The target is a bacterial thioredoxin-dependent peroxiredoxin.

Target sequence: MPATTLVDGEGKTIELREKIGRPLVVYFYPKDDTFGCTKEACTFRDHYEDFLGAGADVIGVSRDDAESHAKFKAQNRLPFMLLTDPGGKVANAWNVKGPLGLPGRVTFVFDKAGVLRHKFESAIRFGKHVEEALEMVKKLARG

Starting binder: NPPFDPEESERLKRMIRILIRMIERVAGAGRPEVQEVRRLLLRTMDNAESDEELEDVVAFAAETLMMILEQ

Here is the predicted structure of the unmutated complex.
């Protein structure tokens, strides 16, 4: 897992390496409150108990600020953390890019040792981001 | 329920084509990146295996248009 600096809803710096010790799903999405991002987040929400049951956690990352994330979480009852990537620095470092210079949509799964085990990039297949991440964390739980 | 309702599928495909034209008008049809988005949308529409997949294409196209207009 590369070193990262993201910002939580209270303006505190979060280093993802500090979450090593369990499988971690980190998904980057373009922007709060779009149709695609809402569908993707709600699909992660609907399967969140399955992720927890497999020993994993889920984190969403976008360039949106804490106020936007708070509204997006409340409106859609999202139970997982949303972190701010100021200026898209982490997305750029992880090669997350979207069409037309827009922010990208990519899901990463890290194992409990912080090793990258799965990466899925798709602008459109919202449900597949969740399906493949869940399949990977279940596989990690068995082995 | 079958994966497609013919009337709904045609409605969704018409929406996708309209959104493509709007993206082209706003972002410039002559740009290679815009033509790549057009090809992605059309290919995904043509390969869709259900109306739900067509709805995802509509959602992404609408999201893309909204984000372009907000720039």
């Amino acid at each position: 897992m590369p070193a990262t600096t993201l910002v939580d809803g209270e303006g505190k710096t979060i280093e993802l390496r500090e979450k090593i010790g369990r499988p971690l799903v980190v998904y980057f999405y373009p922007k709060d409150d779009t149709f695609g991002c809402t569908k993707e987040a709600c699909t992660f929400r609907d399967h969140y108990e399955d992720f927890l049951g497999a020993g994993a956690d889920v984190i969403g990352v976008s360039r949106d600020d804490a106020e936007s994330h708070a509204k997006f979480k409340a409106q859609n009852r999202l139970p997982f953390m949303l972190l701010t990537d100021p200026g898209g620095k982490v997305a750029n470092a992880w090669n997350v890019k979207g069409p037309l210079g827009l922010p990208g949509r990519v899901t990463f799964v890290f194992d409990k040792a912080g090793v990258l085990r799965h990466k899925f990039e798709s602008a459109i297949r919202f449900g597949k981001h969740v399906e493949e991440a869940l399949e990977m964390v279940k596989k990690l739980a068995r082995g | 329920n079958p994966p497609f309702d013919p009337e709904e599928s045609e409605r969704l495909k018409r929406m996708i084509r309209i959104l493509i034209r709007m993206i082209e008008r706003v972002a410039g049809a002559g740009r290679p990146e815009v033509q790549e988005v057009r090809r992605l949308l059309l290919r995904t529409m043509d390969n869709a295996e259900s109306d739900e997949e067509l709805e995802d294409v509509v959602a992404f196209a609408a999201e893309t248009l909204m984000m372009i207009l907000e720039q």

All structures and binding outcomes here are computational predictions, and none has been measured.

## Variant 1

The starting binder is our first reference, and the swaps are E33H+F60A. Its E33, in helix 2, grazes target L100, while F60, in helix 3, rests against target P99, A123 and I124. Predicted affinity is lower. H33 meets L100 more fully and binder L41 reaches I124, but A60 keeps only I124. Losing the ring's nonpolar surface probably outweighs those gains.

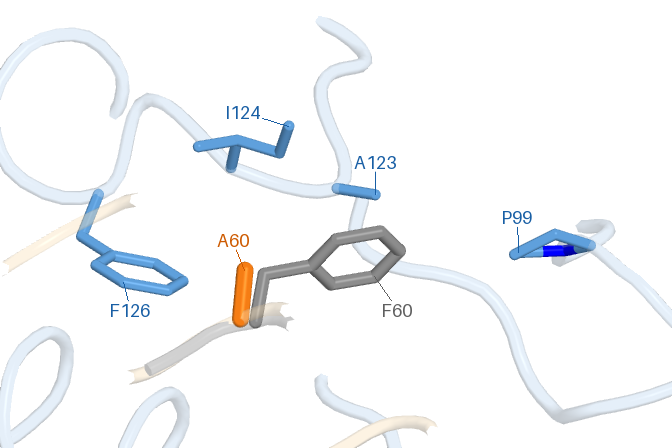
F60A beside target P99, A123 and I124, with the old side chain gray, the new one orange and target residues blue. The close-ups each come from a single predicted structure, whose polar contacts are dashed; some don't hold up in repeat predictions, and the text doesn't count them.

## Variant 2

In T44H+A59L, the helix 2 threonine touches target I124, and the helix 3 alanine sits against target F35 and F126. The variant is predicted to bind more tightly and becomes the reference. H44 keeps I124, while L59 holds both phenylalanines and adds target K39. Leucine plausibly fills this aromatic patch better, though either swap could be responsible.

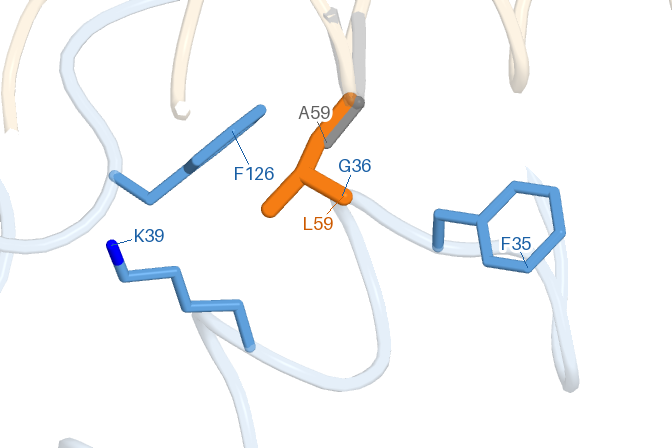
A59L with target F35, K39 and F126.

## Variant 3

V37A+L40I alters helix 2, where V37 now contacts target P99 and L100, and L40 contacts target I124. Predicted binding is weaker. A37 loses P99, I40 only skims I124, and binder M67 loses target P103. Thinner hydrophobic packing is the likely cost.

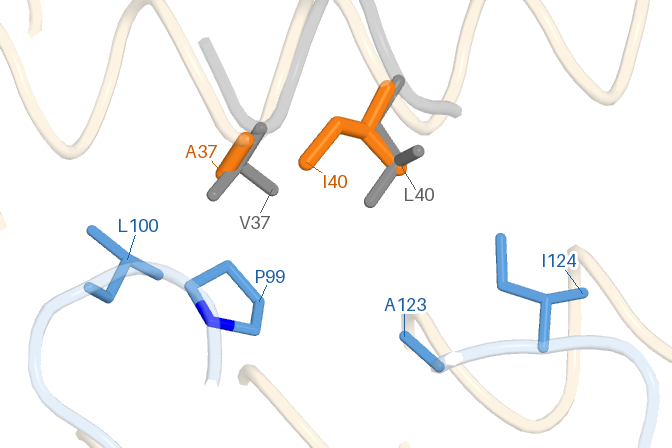
V37A+L40I with target P99, L100 and I124.

## Variant 4

A62G+E63Q falls in helix 3. A62 touches target F35. E63 hydrogen-bonds to target T34 and the backbone of G36 and C37, and forms a salt bridge with target R105.

By the model, this variant is less likely to bind. Q63 keeps the hydrogen bonds without the salt bridge, G62 hardly reaches F35, and binder M66 loses T34. Removing the charge may hurt, but so may putting a flexible glycine in a helix.

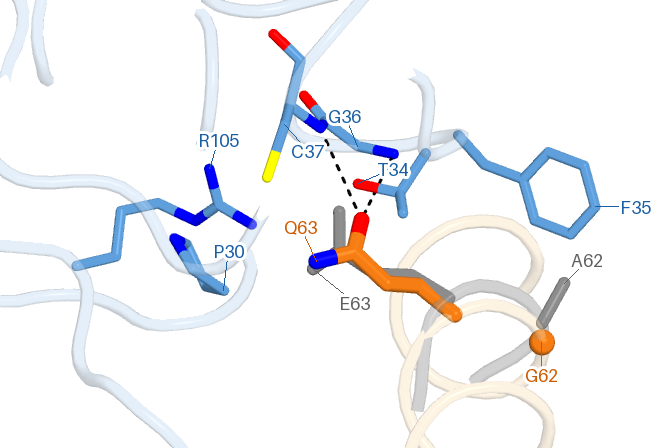
A62G+E63Q with target T34, F35, G36, C37 and R105.

## Variant 5

A29L changes a binder loop residue with no consistent target contact. Predicted affinity is about the same, and the reference stands. The leucine finds no partner either, and binder V34 loses target L100 at no evident cost.

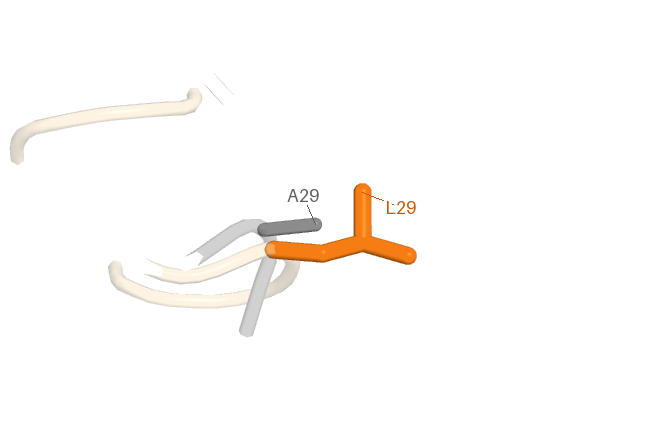
A29L, with no target residue near enough to draw.

## Variant 6

Q35R+V37F is in helix 2, where Q35 has no lasting partner and V37 lies against target P99 and L100. Predicted binding is stronger, making this the new reference. R35 also stays clear of the target, and F37 keeps both contacts, although binder L40 loses target I124 and binder I68 loses L100. The ring may cover that nonpolar loop better than valine, but its contribution isn't isolated.

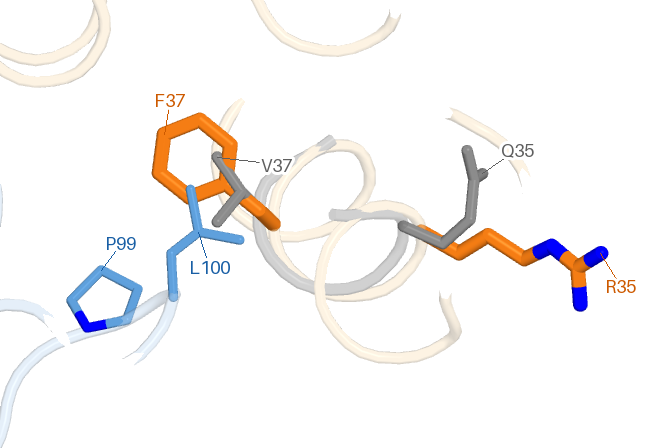
Q35R+V37F with target P99 and L100.

## Variant 7

F37S+M66S replaces the ring on target P99 and L100, along with a helix 3 methionine touching target T34. The pair is predicted to bind more weakly. S37 retains only L100 and S66 scarcely meets T34, while binder I68 regains L100. Small polar side chains presumably leave these surfaces poorly covered.

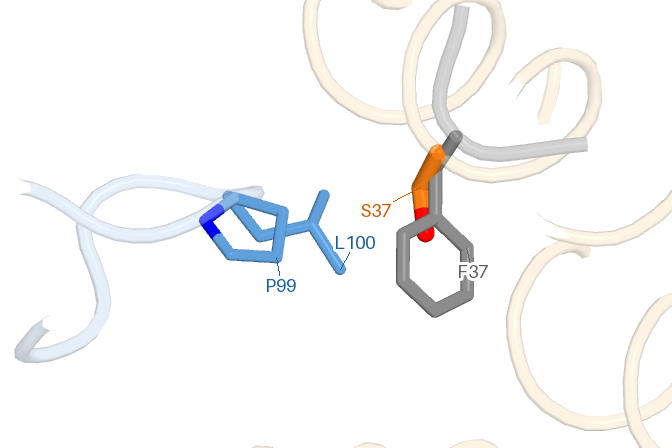
F37S with target P99 and L100.

## Variant 8

Next is H44Y+F60E. Both old residues contact target I124, and F60 also spans P99 and A123. Predicted affinity is much lower. Y44 adds target R125, and E60 loses P99 but makes a salt bridge with target R105. That ion pair may not repay the cost of stripping water from a carboxylate in a nonpolar site, though the tyrosine could also hurt.

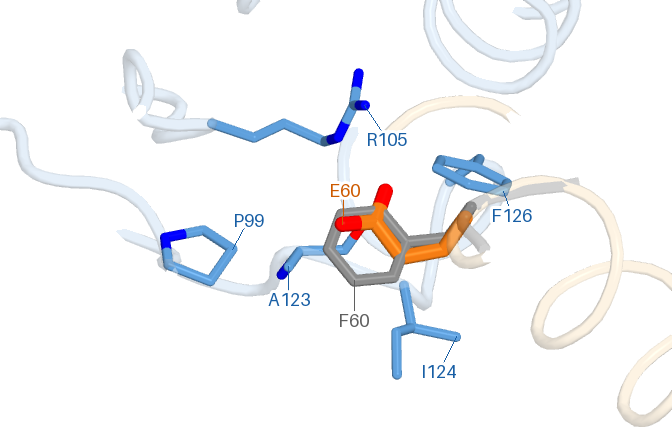
F60E with target P99, R105, A123 and I124.

## Variant 9

E52D+F60W changes a helix 3 glutamate paired with target K39, and the ring on target P99, A123 and I124. The model makes binding far less likely. The shorter D52 loses its salt bridge, while W60 keeps all three partners. The lost ion pair is the visible defect, but tryptophan may also be too bulky.

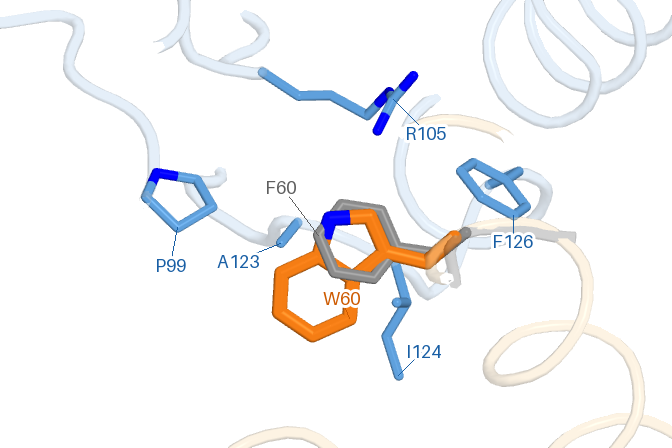
F60W with target P99, A123 and I124.

## Variant 10

F60R alone replaces the phenylalanine against target P99, A123 and I124. Predicted binding is much weaker. Arginine keeps A123 and I124 but brings its positive charge close to target R105. Repulsion probably contributes, and the glutamate variant suggests that neither charge suits this site.

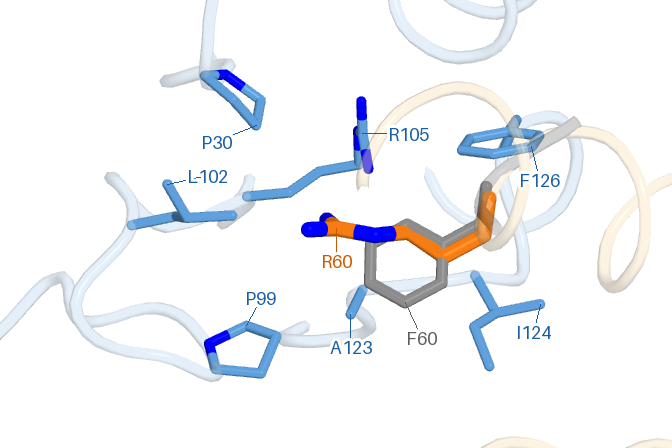
F60R with target P99, R105, A123 and I124.

## Variant 11

H44Q swaps out the histidine resting on target I124. Predicted affinity drops, even though glutamine keeps I124 and adds a hydrogen bond to target R125. The contacts don't explain this; perhaps the compact ring fits better, and an exposed hydrogen bond gains little over water.

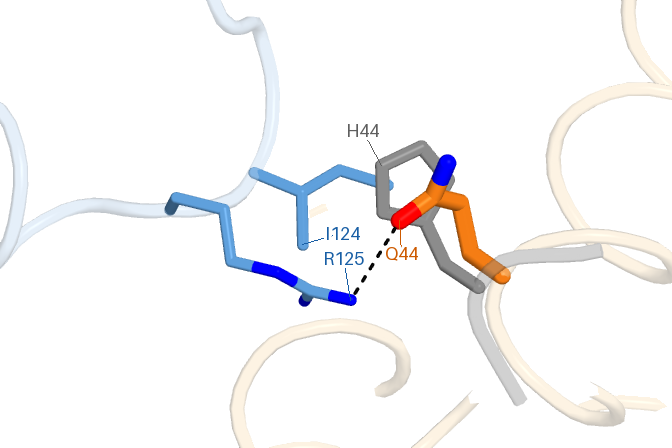
H44Q with target I124 and R125.

## Variant 12

In L41W+D56W, the helix 2 leucine just brushes target I124, while the helix 3 aspartate pairs with target K39 and touches F126. This variant is far less likely to bind, by the model. It has no reliable placement on the target, so I can't describe new contacts. Crowding and the removed charge are both possible causes.

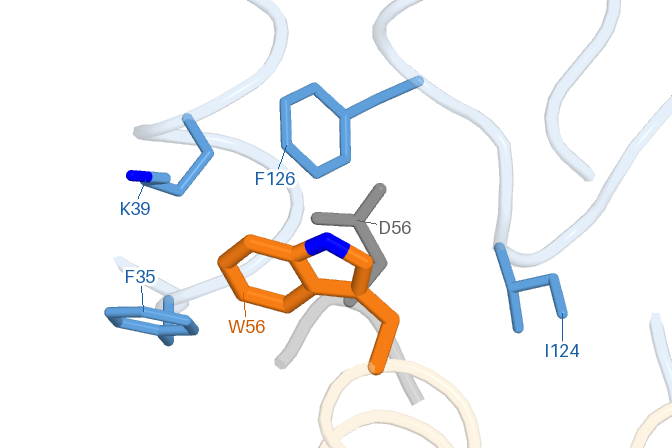
D56W with target F35, K39, I124 and F126.

## Variant 13

With E33H+F60G, the glutamate starts against target L100 and the phenylalanine against target P99, A123 and I124. Predicted binding is weaker. H33 only grazes L100, and G60 makes marginal contact with I124 and target F126. Binder L40, H44 and I68 pick up contacts, but these apparently cannot replace the ring.

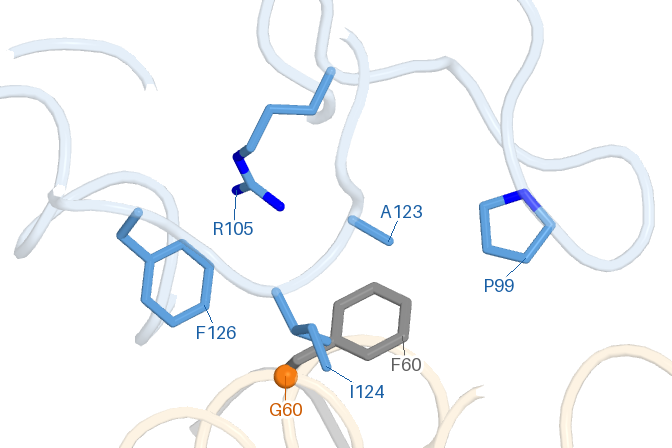
F60G with target P99, A123, I124 and F126.

## Variant 14

H44M+E52W replaces the histidine on target I124 and the glutamate bridging to target K39. It is predicted to bind much more weakly. M44 keeps I124 and binder D56 gains contacts with I124 and the target R125 backbone, but W52 hardly meets K39. As with E52D, a large decline accompanies loss of this salt bridge, though neither variant tests it alone.

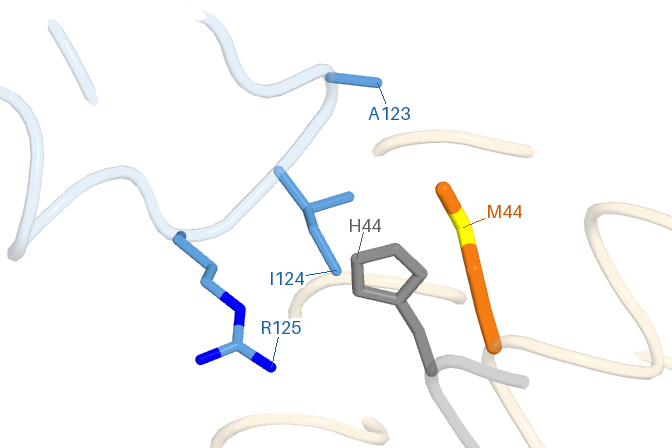
H44M with target A123, I124 and R125.

## Variant 15

D56H+F60W changes the aspartate on target K39 and F126, and the ring on target P99, A123 and I124. Predicted affinity is lower. H56 trades the salt bridge for hydrogen bonds to K39 and the I124 backbone, and W60 loses P99. Binder F37, L59 and A62 each lose a hydrophobic partner while E63 and I68 gain contacts, suggesting that the bigger side chains shift the fit.

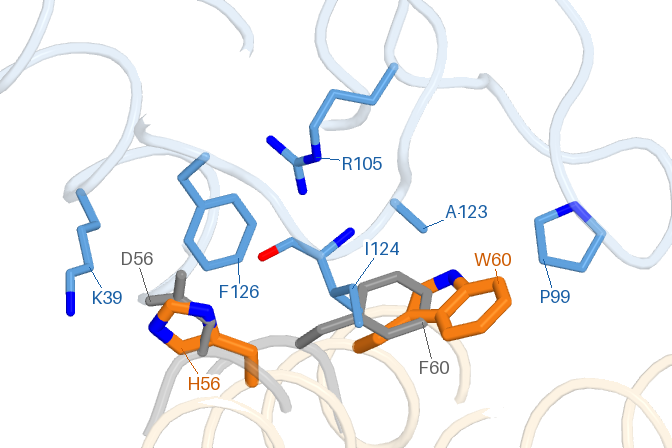
D56H+F60W with target K39, P99, A123, I124 and F126.

## Variant 16

D56M alone replaces the aspartate that pairs with target K39 and touches F126. Predicted binding is far weaker. Methionine contacts F126 and target I124, but both salt bridges to K39 disappear, including the one from binder E52. The lysine seems to need a polar partner here, which may be why the histidine variant suffered less.

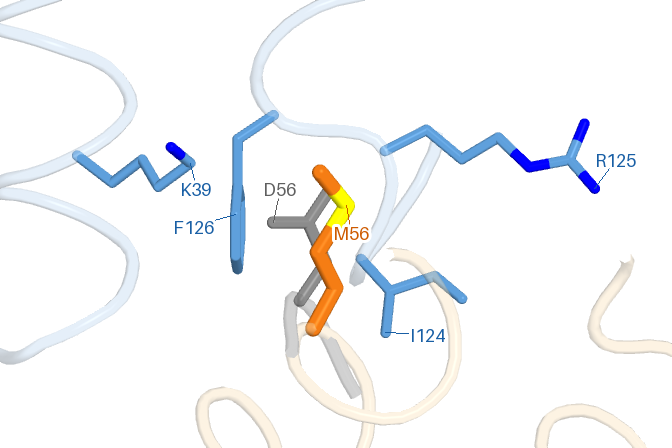
D56M with target K39, I124 and F126.

## Variant 17

F60Y adds a hydroxyl to the ring lying on target P99, A123 and I124. Predicted affinity is essentially unchanged, so the reference keeps phenylalanine. Tyrosine holds A123 and I124 without P99, suggesting that a ring of this size matters more than the proline contact.

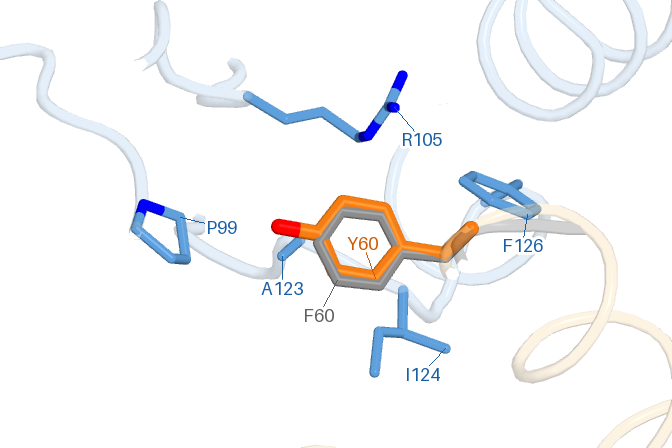
F60Y with target P99, A123 and I124.

## Variant 18

E63D shortens the acid that bonds to target T34, R105 and the backbone of G36 and C37. The variant is predicted to bind more tightly and becomes the reference. D63 lies against T34 and target F35 and hydrogen-bonds to the backbone of F35 and G36, with no R105 salt bridge, so that pairing appears dispensable. Backbone NH groups at the start of a helix are good partners for a carboxylate, and the shorter side chain may meet them more snugly.

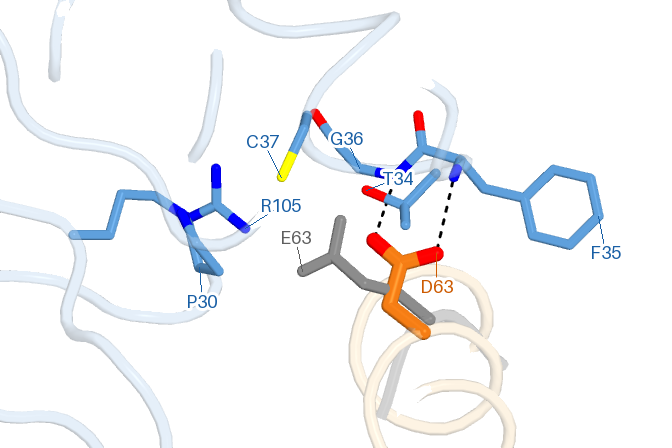
E63D with target T34, F35, G36, C37 and R105.

## What the target wants

The best design carries Q35R+V37F+T44H+A59L+E63D. Its predicted binding is much stronger than the starting binder's, and its interface is modelled with confidence.

Final binder: NPPFDPEESERLKRMIRILIRMIERVAGAGRPEVREFRRLLLRHMDNAESDEELEDVVLFAADTLMMILEQ

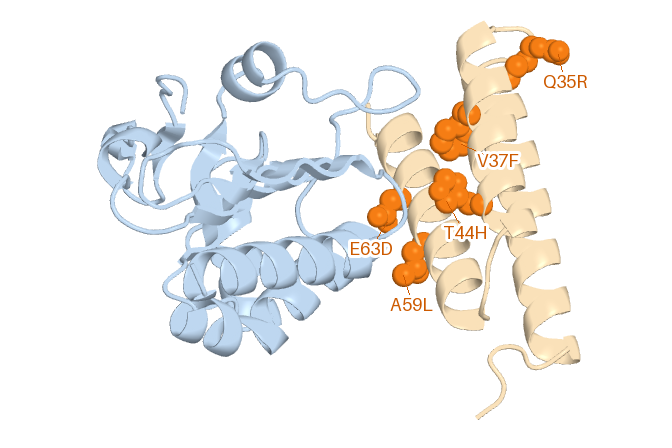
The final complex, with the target pale blue, the binder pale orange and side chains that differ from the start as orange spheres.

The predictions favor a hydrophobic core with specifically placed acids. Binder position 60 wants phenylalanine or tyrosine against target A123 and I124. Binder F37 covers target P99 and L100, and binder L59 sits against target F35 and F126, though each arrived with a second swap. Histidine is the preferred residue at binder position 44, beside I124, and binder A62, M66 and M67 extend the nonpolar contact toward target F35, P30 and L102.

For the acids, the model favors binder E52 and D56 on target K39, and aspartate at binder position 63 against the target F35 and G36 backbone. It argues against charged or tiny residues at 60, trimming the hydrophobic contacts, and replacing the K39 partners with bulky nonpolar groups. An extra hydrogen bond or salt bridge does not by itself raise predicted affinity.